The target is a winged helix-turn-helix transcriptional regulator from Natronococcus.

Target sequence: MSGDVRGFLWKKGSIRMVCEMGYNGSRFNELDDALDISQGTLTKRLKRAEYLSLVDTEVVDGEKGKSHAYILTNRGRYLLMNMEHIGLVHYHYELRDARKGFDDARDNVLDTIVDGYEEMDKKYADDEFIPIAPTLYTTTDPAKEEQGRVDKDE

Starting minibinder sequence: MLTLDEAFDLLRDASNKLNRRRREIRADPSLTPEEKREAIDEAHAGYQAFYSRVRDYVNALLR

Backbone model:
Amino acid sequence: MSGDVRGFLWKKGSIRMVCEMGYNGSRFNELDDALDISQGTLTKRLKRAEYLSLVDTEVVDGEKGKSHAYILTNRGRYLLMNMEHIGLVHYHYELRDARKGFDDARDNVLDTIVDGYEEMDKKYADDEFIPIAPTLYTTTDPAKEEQGRVDKDE
Amino acid sequence: MLTLDEAFDLLRDASNKLNRRRREIRADPSLTPEEKREAIDEAHAGYQAFYSRVRDYVNALLR
């Protein structure tokens, strides 16, 4: 691998971006949704990958209104193939699956806390303990936050 | 003899077939979590056998 490709792979999100594109390619919004990096960082990675001839931008299906798809060139596919050989693709998907498991477990913990709180309310109904009404667990959309320190270029 | 493009198209098709099979397994309510894990591992092993042959072919093309 050339030093230019090595430098690219060291940048935050580069390896995972290539893994997510895979052999099918992806649109920007699909990559943005799948990767935990800022849109500005993703744009920089895509531009660098295009400069290195690892990625191309095409409208492959001929849809009117130009839908940009980012695909791997043969140079990019060779990189992906070697990343798969050494296990990076496997580890990428393990990390993604672990994140989904974490999110699912987090949701279950919230349910478990509610259930446990209901049991405590039943046990201490005549104590000075005041039960929490179920509406106190109303879902609030968590704000998705991208901090600059996480997405700084190296 | 396959071209480099055709070899990578084979990897794309195999990867897509594996991903469809994974989605089917994950969506199957008749399987326990352990049964799903075992079925996914078996599907992945089949893909890896095919992947390895294509990788060897690509490396031979580049020599």

Every structure and every change in binding here is a computer prediction, not a measurement.

## Mutant 1

We change the binder's methionine 1 to glycine and tyrosine 51 to histidine, and the pair is predicted to be strongly beneficial. Position 1 has no lasting target contact either way. On the binder's second helix, Tyr51 lies against the target's Met81, Glu84 and His85, hydrogen bonding to the backbone of Met81 and His85.

The smaller histidine keeps those neighbours and the Met81 bond, but trades the His85 bond for one to Glu84. The binder's Arg55 also gains a hydrogen bond to the target's Asn82. A compact ring that can donate and accept hydrogen bonds plausibly suits this partly polar site, though neither edit is tested alone. Both carry forward into the current lead.

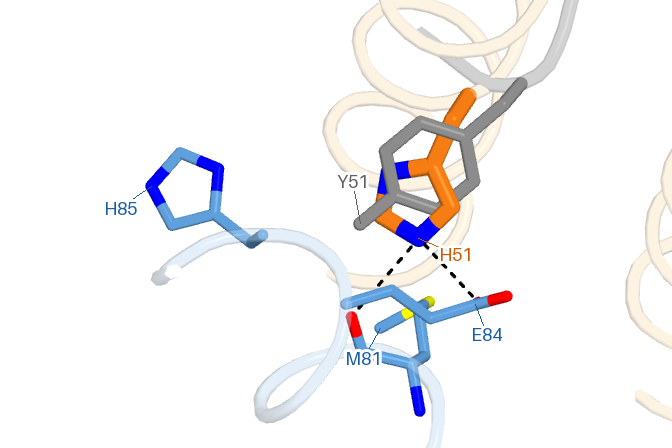
Tyrosine 51 to histidine, with the old side chain in gray, the new one in orange, and the target's Met81, Glu84 and His85 in blue. Here and below, any dashes link polar atoms that lie close in one sampled model; some don't hold up in repeat predictions, and the text doesn't count them.

## Mutant 2

Next come histidine 44 to asparagine and histidine 51 to serine, which together are expected to reduce affinity. Both positions, on the second helix, let go of the target: 44 leaves His90, and 51 leaves Met81, Glu84 and His85. Serine is probably too short to reach. The salt bridge from the binder's Arg26 to the target's Asp97 goes too, and we keep the current lead.

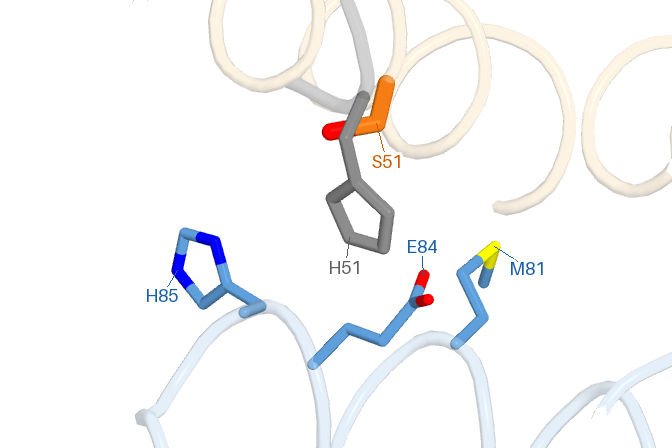
Histidine 51 to serine, beside the target's Met81, Glu84 and His85.

## Mutant 3

With aspartate 5 to glutamate, leucine 11 to lysine and histidine 51 to lysine, the design is far less likely to bind, by the model. It cannot be placed reliably on the target, so we have only the old contacts to go on. In the current lead, Asp5 hydrogen bonds to the target's Asn74, while Leu11 and His51 both touch the target's Met81. Burying charged lysines beside that greasy side chain could be costly.

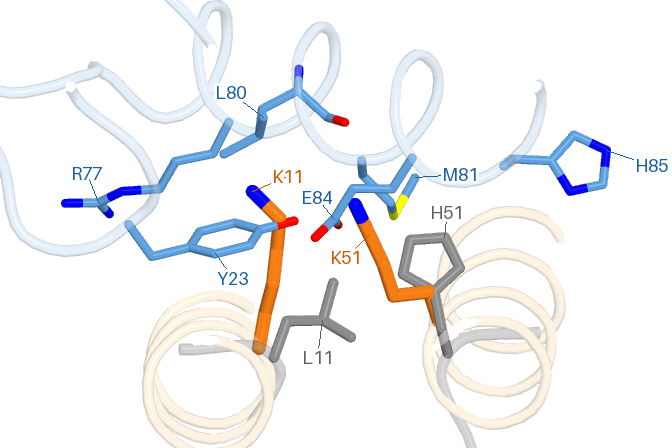
Histidine 51 to lysine and leucine 11 to lysine, overlaid on the earlier design's pose, with the target's Tyr23, Arg77, Leu80, Met81, Glu84 and His85.

## Mutant 4

Now take leucine 11 to threonine, glutamine 48 to glutamate and leucine 62 to tyrosine. A large drop in affinity is expected. Thr11 still meets the target's Tyr23 and Met81, and Tyr62 its Tyr78, while position 48 loses only a glancing contact with the target's Glu84 and His85. The contacts hardly explain so large a loss. Perhaps threonine covers the hydrophobic surface poorly, or Glu84 repels the new glutamate.

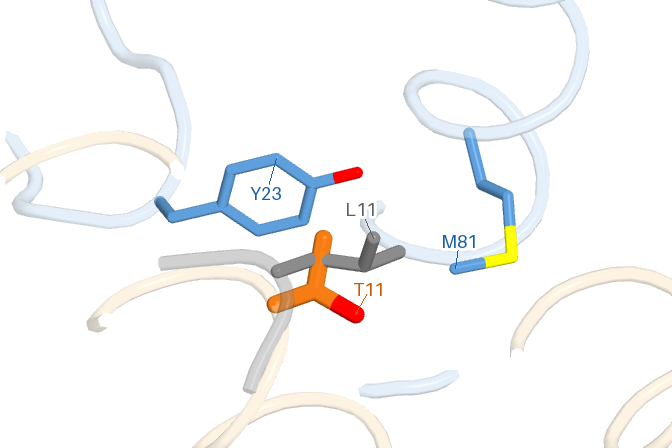
Leucine 11 to threonine, with the target's Tyr23 and Met81.

## Mutant 5

On the binder's first helix, aspartate 5 to asparagine, phenylalanine 8 to leucine and arginine 22 to asparagine are predicted to be strongly deleterious together. Phe8 spreads across the target's Asn74, Arg77, Tyr78 and Met81, whereas leucine reaches only Asn74 and Arg77, suggesting that the broad ring matters. But Asn5 also loses the hydrogen bond to the target's Asn74, and the binder's Arg26 and His44 release the target's Asp97 and His90, so the blame may be shared.

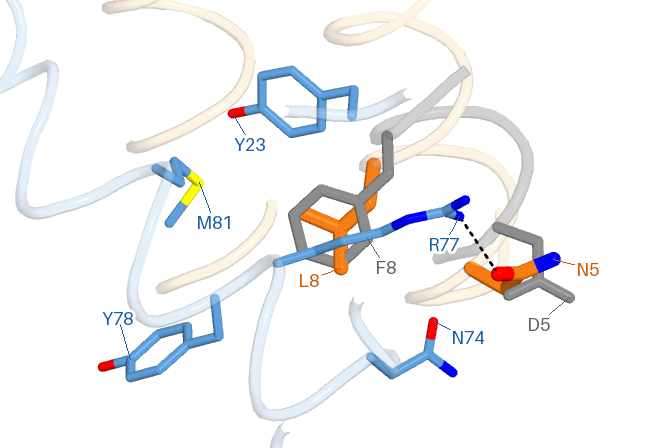
Phenylalanine 8 to leucine and aspartate 5 to asparagine, among the target's Tyr23, Asn74, Arg77, Tyr78 and Met81.

## Mutant 6

Here we try aspartate 5 to valine, asparagine 16 to glutamine and arginine 55 to alanine, and the model finds binding much less likely. Gln16 preserves a hydrogen bond to the target's Asn24, but valine and alanine lack the polar groups that bonded to its Asn74 and Asn82. The hold on the target's Asp97 and His90 slips again. A new salt bridge from the binder's Asp9 to the target's Arg77 apparently cannot compensate.

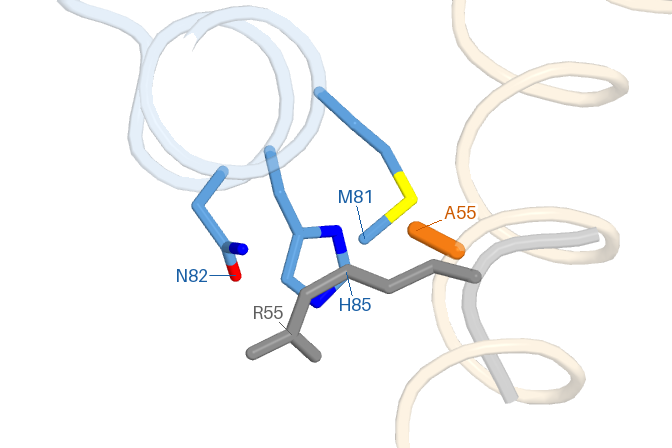
Arginine 55 to alanine, near the target's Met81, Asn82 and His85.

## Mutant 7

Pairing leucine 11 to methionine with arginine 12 to aspartate is expected to reduce affinity sharply. Met11 stays against Tyr23, in a target loop, but loses the target's Met81. Asp12 gains a hydrogen bond to the target's Asn24 while the binder's Asn16 loses its own. The rearrangement around this loop may be the cost, though we cannot separate the edits.

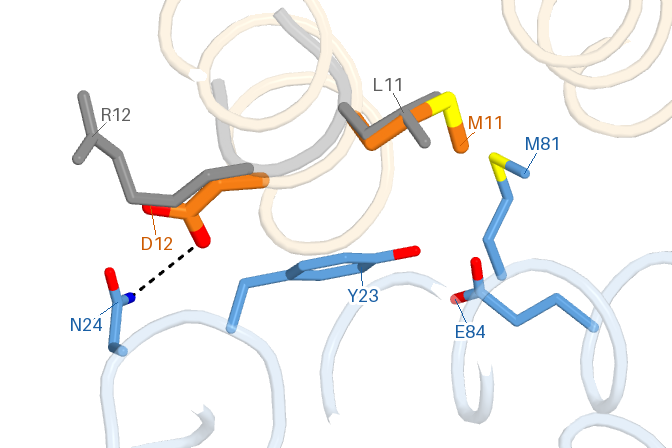
Arginine 12 to aspartate and leucine 11 to methionine, with the target's Tyr23, Asn24, Met81 and Glu84.

## Mutant 8

What about aspartate 5 to threonine, arginine 12 to tryptophan and arginine 55 to glutamine? This mutant is predicted to be highly deleterious. Each new side chain hydrogen bonds to the target, at Asn74, Asn24 and His85 respectively. Yet the bond to its Asn82 disappears, and the binder's Arg26, His44 and Tyr47 all lose contacts. Reasonable local bonds seem to come with a poorer overall fit.

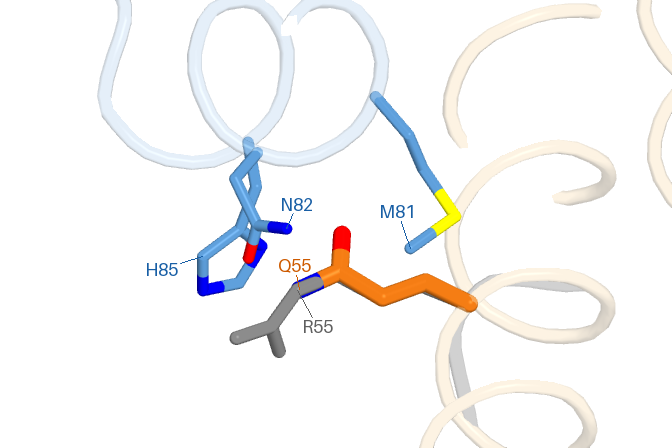
Arginine 55 to glutamine, beside the target's Met81, Asn82 and His85.

## Mutant 9

Serine 15 to methionine, histidine 51 to methionine and arginine 55 to tyrosine make binding less likely, by the model. Met15 only grazes the target. Met51 and Tyr55 still rest on it, but the hydrogen bonds to its Met81 backbone, Glu84 and Asn82 vanish. Filling this space is probably no substitute for matching its polar groups.

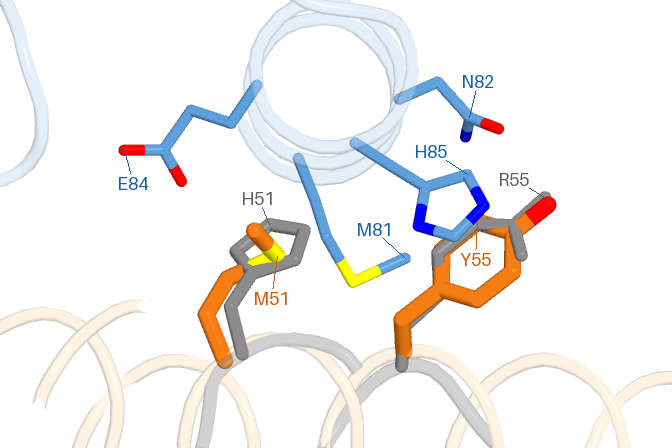
Histidine 51 to methionine and arginine 55 to tyrosine, with the target's Met81, Asn82, Glu84 and His85.

## Mutant 10

We turn to aspartate 5 to glutamate, arginine 22 to tryptophan and valine 58 to leucine, a set predicted to be deleterious. Glu5 keeps the charge but loses the hydrogen bond to the target's Asn74, perhaps because it is too long. Leu58 still touches the target's Met81, and Trp22 finds no stable partner. The binder also gives up its contacts with the target's Asp97 and His90.

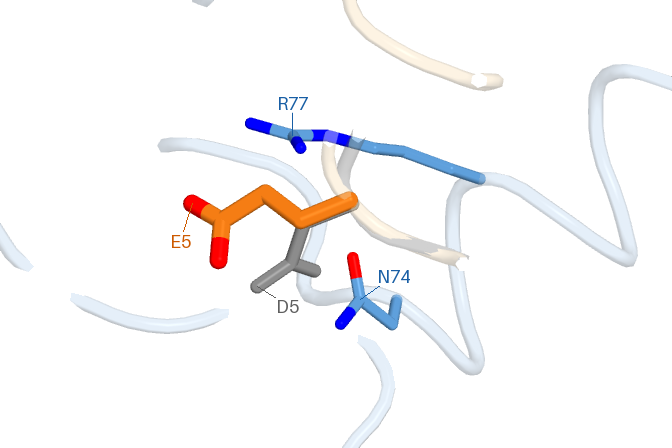
Aspartate 5 to glutamate, with the old binder overlaid on the new pose, near the target's Asn74 and Arg77.

## Mutant 11

Now take alanine 7 to leucine, asparagine 19 to glutamine and aspartate 41 to threonine. Together they are expected to enhance affinity. Positions 7 and 41 have no lasting target contact before or after. Gln19, on the first helix, reaches the target's Tyr93, where asparagine had no settled partner.

Glutamine's extra methylene is a tempting explanation, although the other edits could help by steadying the binder itself. All three carry forward. In this new current lead, Arg22 also leans on the target's Tyr93 and forms a salt bridge with its Asp97.

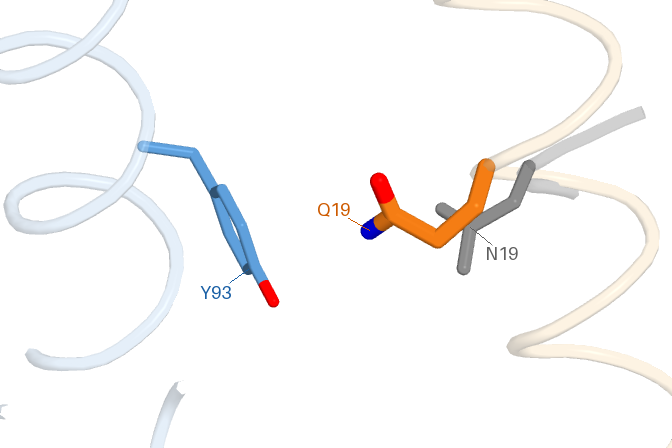
Asparagine 19 to glutamine, beside the target's Tyr93.

## Mutant 12

With leucine 11 to methionine, glutamine 48 to arginine and histidine 51 to glutamine, expected affinity falls far below that of the current lead. This time Met11 keeps the target's Tyr23 and Met81. Arg48, however, loses a hydrogen bond to the target's Glu84 backbone, and Gln51 retains only the bond to its Met81 backbone. A looser fit around Glu84 may be responsible, along with contacts lost by the binder's Leu4, Arg22 and His44.

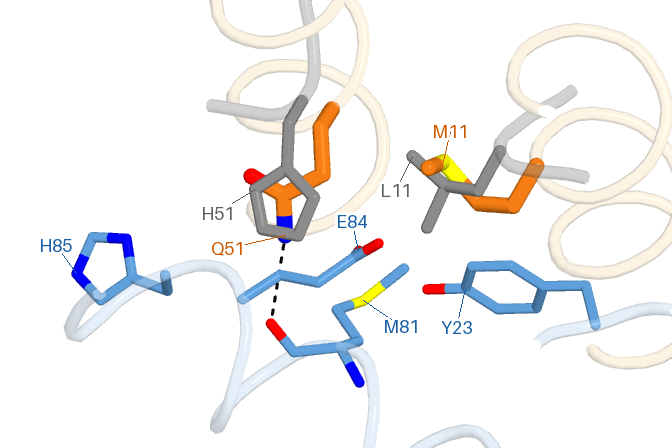
Histidine 51 to glutamine and leucine 11 to methionine, with the target's Tyr23, Met81, Glu84 and His85.

## Mutant 13

Combine phenylalanine 8 to methionine, arginine 22 to tyrosine and arginine 55 to leucine, and binding becomes far less likely, by the model. No trustworthy arrangement of the complex emerges, so the new contacts are unknown. The edits remove the ring lying against the target's Tyr78 and Met81, a salt bridge to its Asp97 and a hydrogen bond to its Asn82. Weakening separate regions at once may be too much.

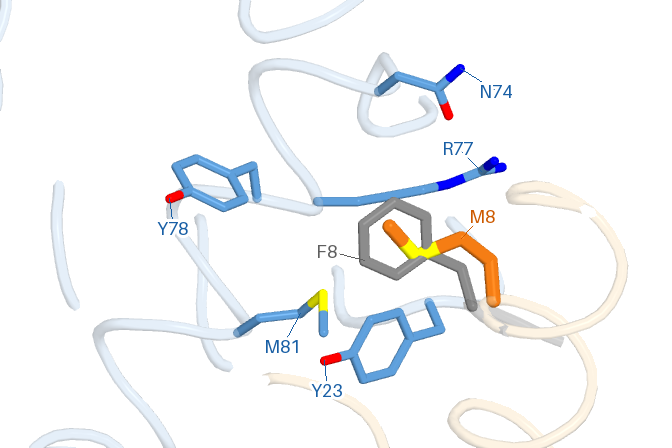
Phenylalanine 8 to methionine, among the target's Tyr23, Asn74, Arg77, Tyr78 and Met81.

## Mutant 14

Glutamine 19 to asparagine, histidine 44 to arginine and histidine 51 to asparagine are jointly predicted to be deleterious. Position 19 loses the target's Tyr93, and the binder's Arg22 lets go of both Tyr93 and Asp97, which fits the idea that glutamine's reach helps. But Arg44 also only brushes the target's His90, and Asn51 keeps just the hydrogen bond to its Glu84, so this is no clean test.

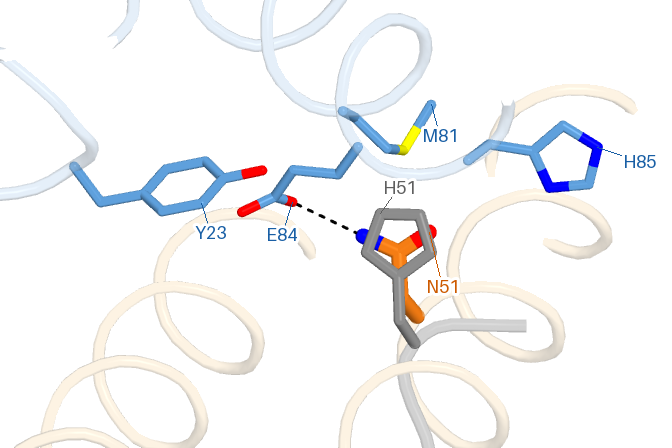
Histidine 51 to asparagine, with the target's Tyr23, Met81, Glu84 and His85.

## Mutant 15

Next are phenylalanine 8 to tyrosine and arginine 26 to methionine, a pair predicted to be neutral. Tyr8 stays against the target's Asn74 and Arg77, and exchanges close contact with its Tyr78 and Met81 for a hydrogen bond to the Tyr78 backbone. Met26 touches the target's Asp97 but cannot form a salt bridge, perhaps tolerably because the binder's Arg22 supplies one. The edits could also offset each other. We keep the current lead.

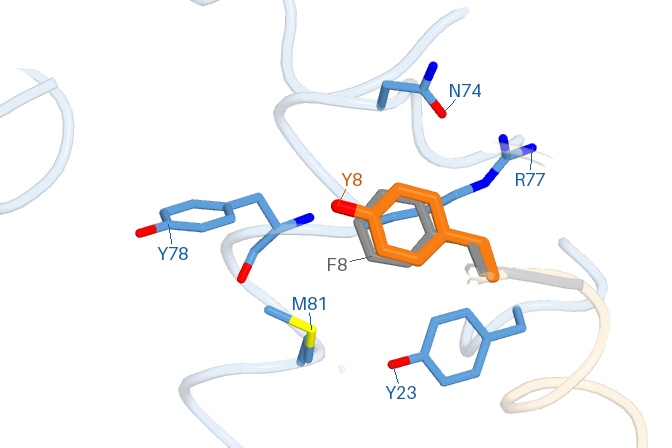
Phenylalanine 8 to tyrosine, among the target's Tyr23, Asn74, Arg77, Tyr78 and Met81.

## Mutant 16

Changing arginine 12 to glutamine, histidine 51 to leucine and arginine 55 to tyrosine is expected to reduce affinity. Gln12 keeps the target's Tyr23 and adds a hydrogen bond to its Asn24. Leu51, though, touches only the target's Glu84 and makes no hydrogen bonds, while Tyr55 drops the bond to its Asn82. As in mutant 9, this patch seems to want well-placed polar partners.

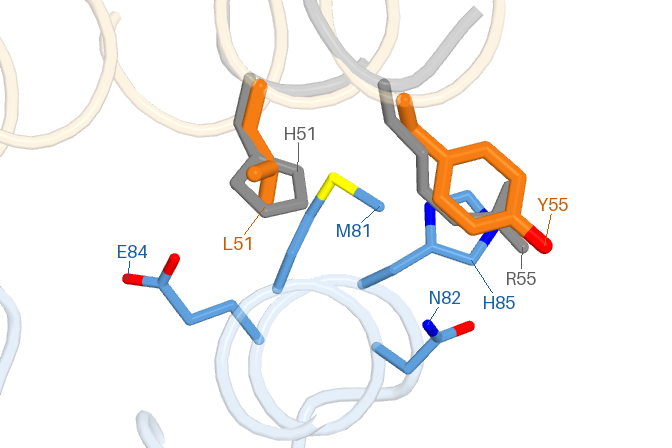
Histidine 51 to leucine and arginine 55 to tyrosine, beside the target's Met81, Asn82, Glu84 and His85.

## Mutant 17

For leucine 11 to phenylalanine, arginine 26 to tyrosine and asparagine 59 to glutamine, the model finds binding less likely. Phe11 keeps the target's Tyr23 and Met81, Tyr26 replaces the salt bridge to its Asp97 with a hydrogen bond, and Gln59 gains a hydrogen bond to its Tyr78. These contacts offer no clear explanation, since mutant 15 tolerates losing that salt bridge. The bulkier rings may simply fit less well.

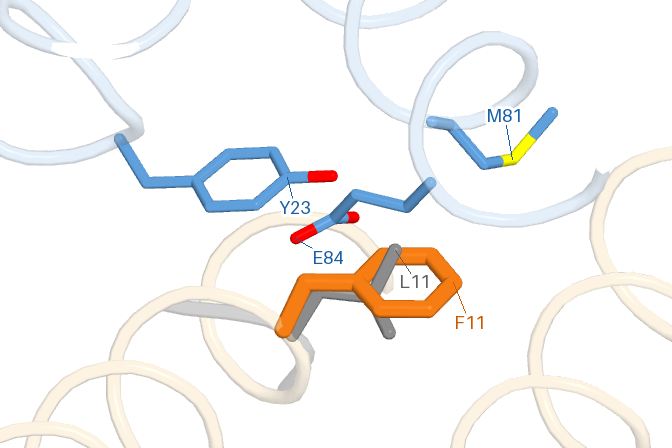
Leucine 11 to phenylalanine, near the target's Tyr23, Met81 and Glu84.

## Mutant 18

Arginine 26 to methionine, asparagine 59 to aspartate and leucine 62 to methionine are expected to leave affinity about the same. Met26 again touches the target's Asp97 without a salt bridge. Near the end of the binder's second helix, Asp59 gains a hydrogen bond to the target's Tyr78, and Met62 rests on that residue as leucine does. These positions seem to have some latitude, but the edits are not carried forward.

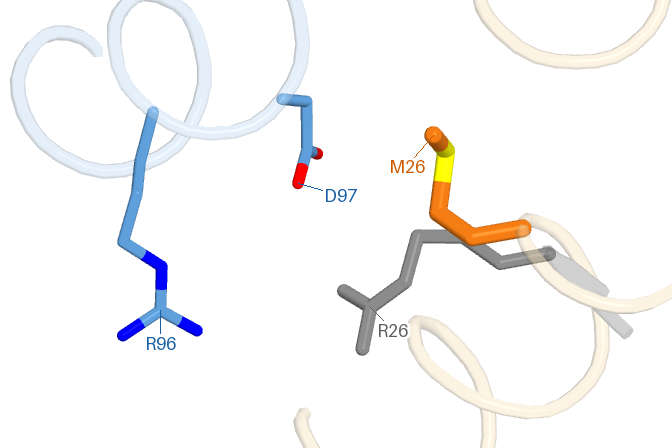
Arginine 26 to methionine, beside the target's Arg96 and Asp97.

## What the predictions favor

The best design overall is mutant 11, predicted to bind far better than the start. It carries methionine 1 to glycine, alanine 7 to leucine, asparagine 19 to glutamine, aspartate 41 to threonine and tyrosine 51 to histidine.

Final sequence: GLTLDELFDLLRDASNKLQRRRREIRADPSLTPEEKREAITEAHAGYQAFHSRVRDYVNALLR

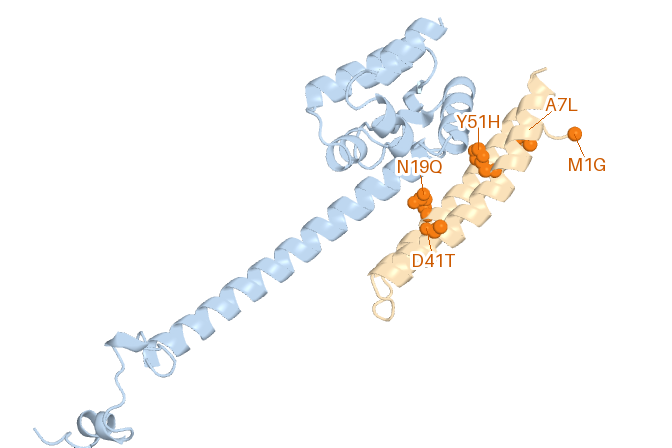
The whole final complex, with the target in pale blue, the binder in pale orange, and side chains that differ from the start as orange spheres.

Because the edits always come in groups, preferences at single positions remain inferences. The predictions favor hydrophobic cover over the target's Tyr23, Tyr78 and Met81, supplied by an aromatic ring at binder position 8, leucine at 11 and nonpolar side chains at 58 and 62.

Around that core, they favor polar side chains of suitable length and shape. The binder's His51 and Arg55, supported by Tyr47 and Gln48, hydrogen bond along the target helix bearing Met81, Asn82 and Glu84. The binder's Asp5 pairs with the target's Asn74, and its Asn16 with the target's Asn24. Farther along, the binder's Gln19, Arg22 and His44 engage the target's Tyr93, Asp97 and His90, while binder position 26 appears to accept methionine as well as arginine.

The predictions argue against replacing the binder's Asp5, Leu11, Arg22, His51 or Arg55, even conservatively, since every mutant that removes one of them fares worse. They also warn against judging an edit by one new hydrogen bond: the favored design extends its reach while keeping its hold on the rest of the target.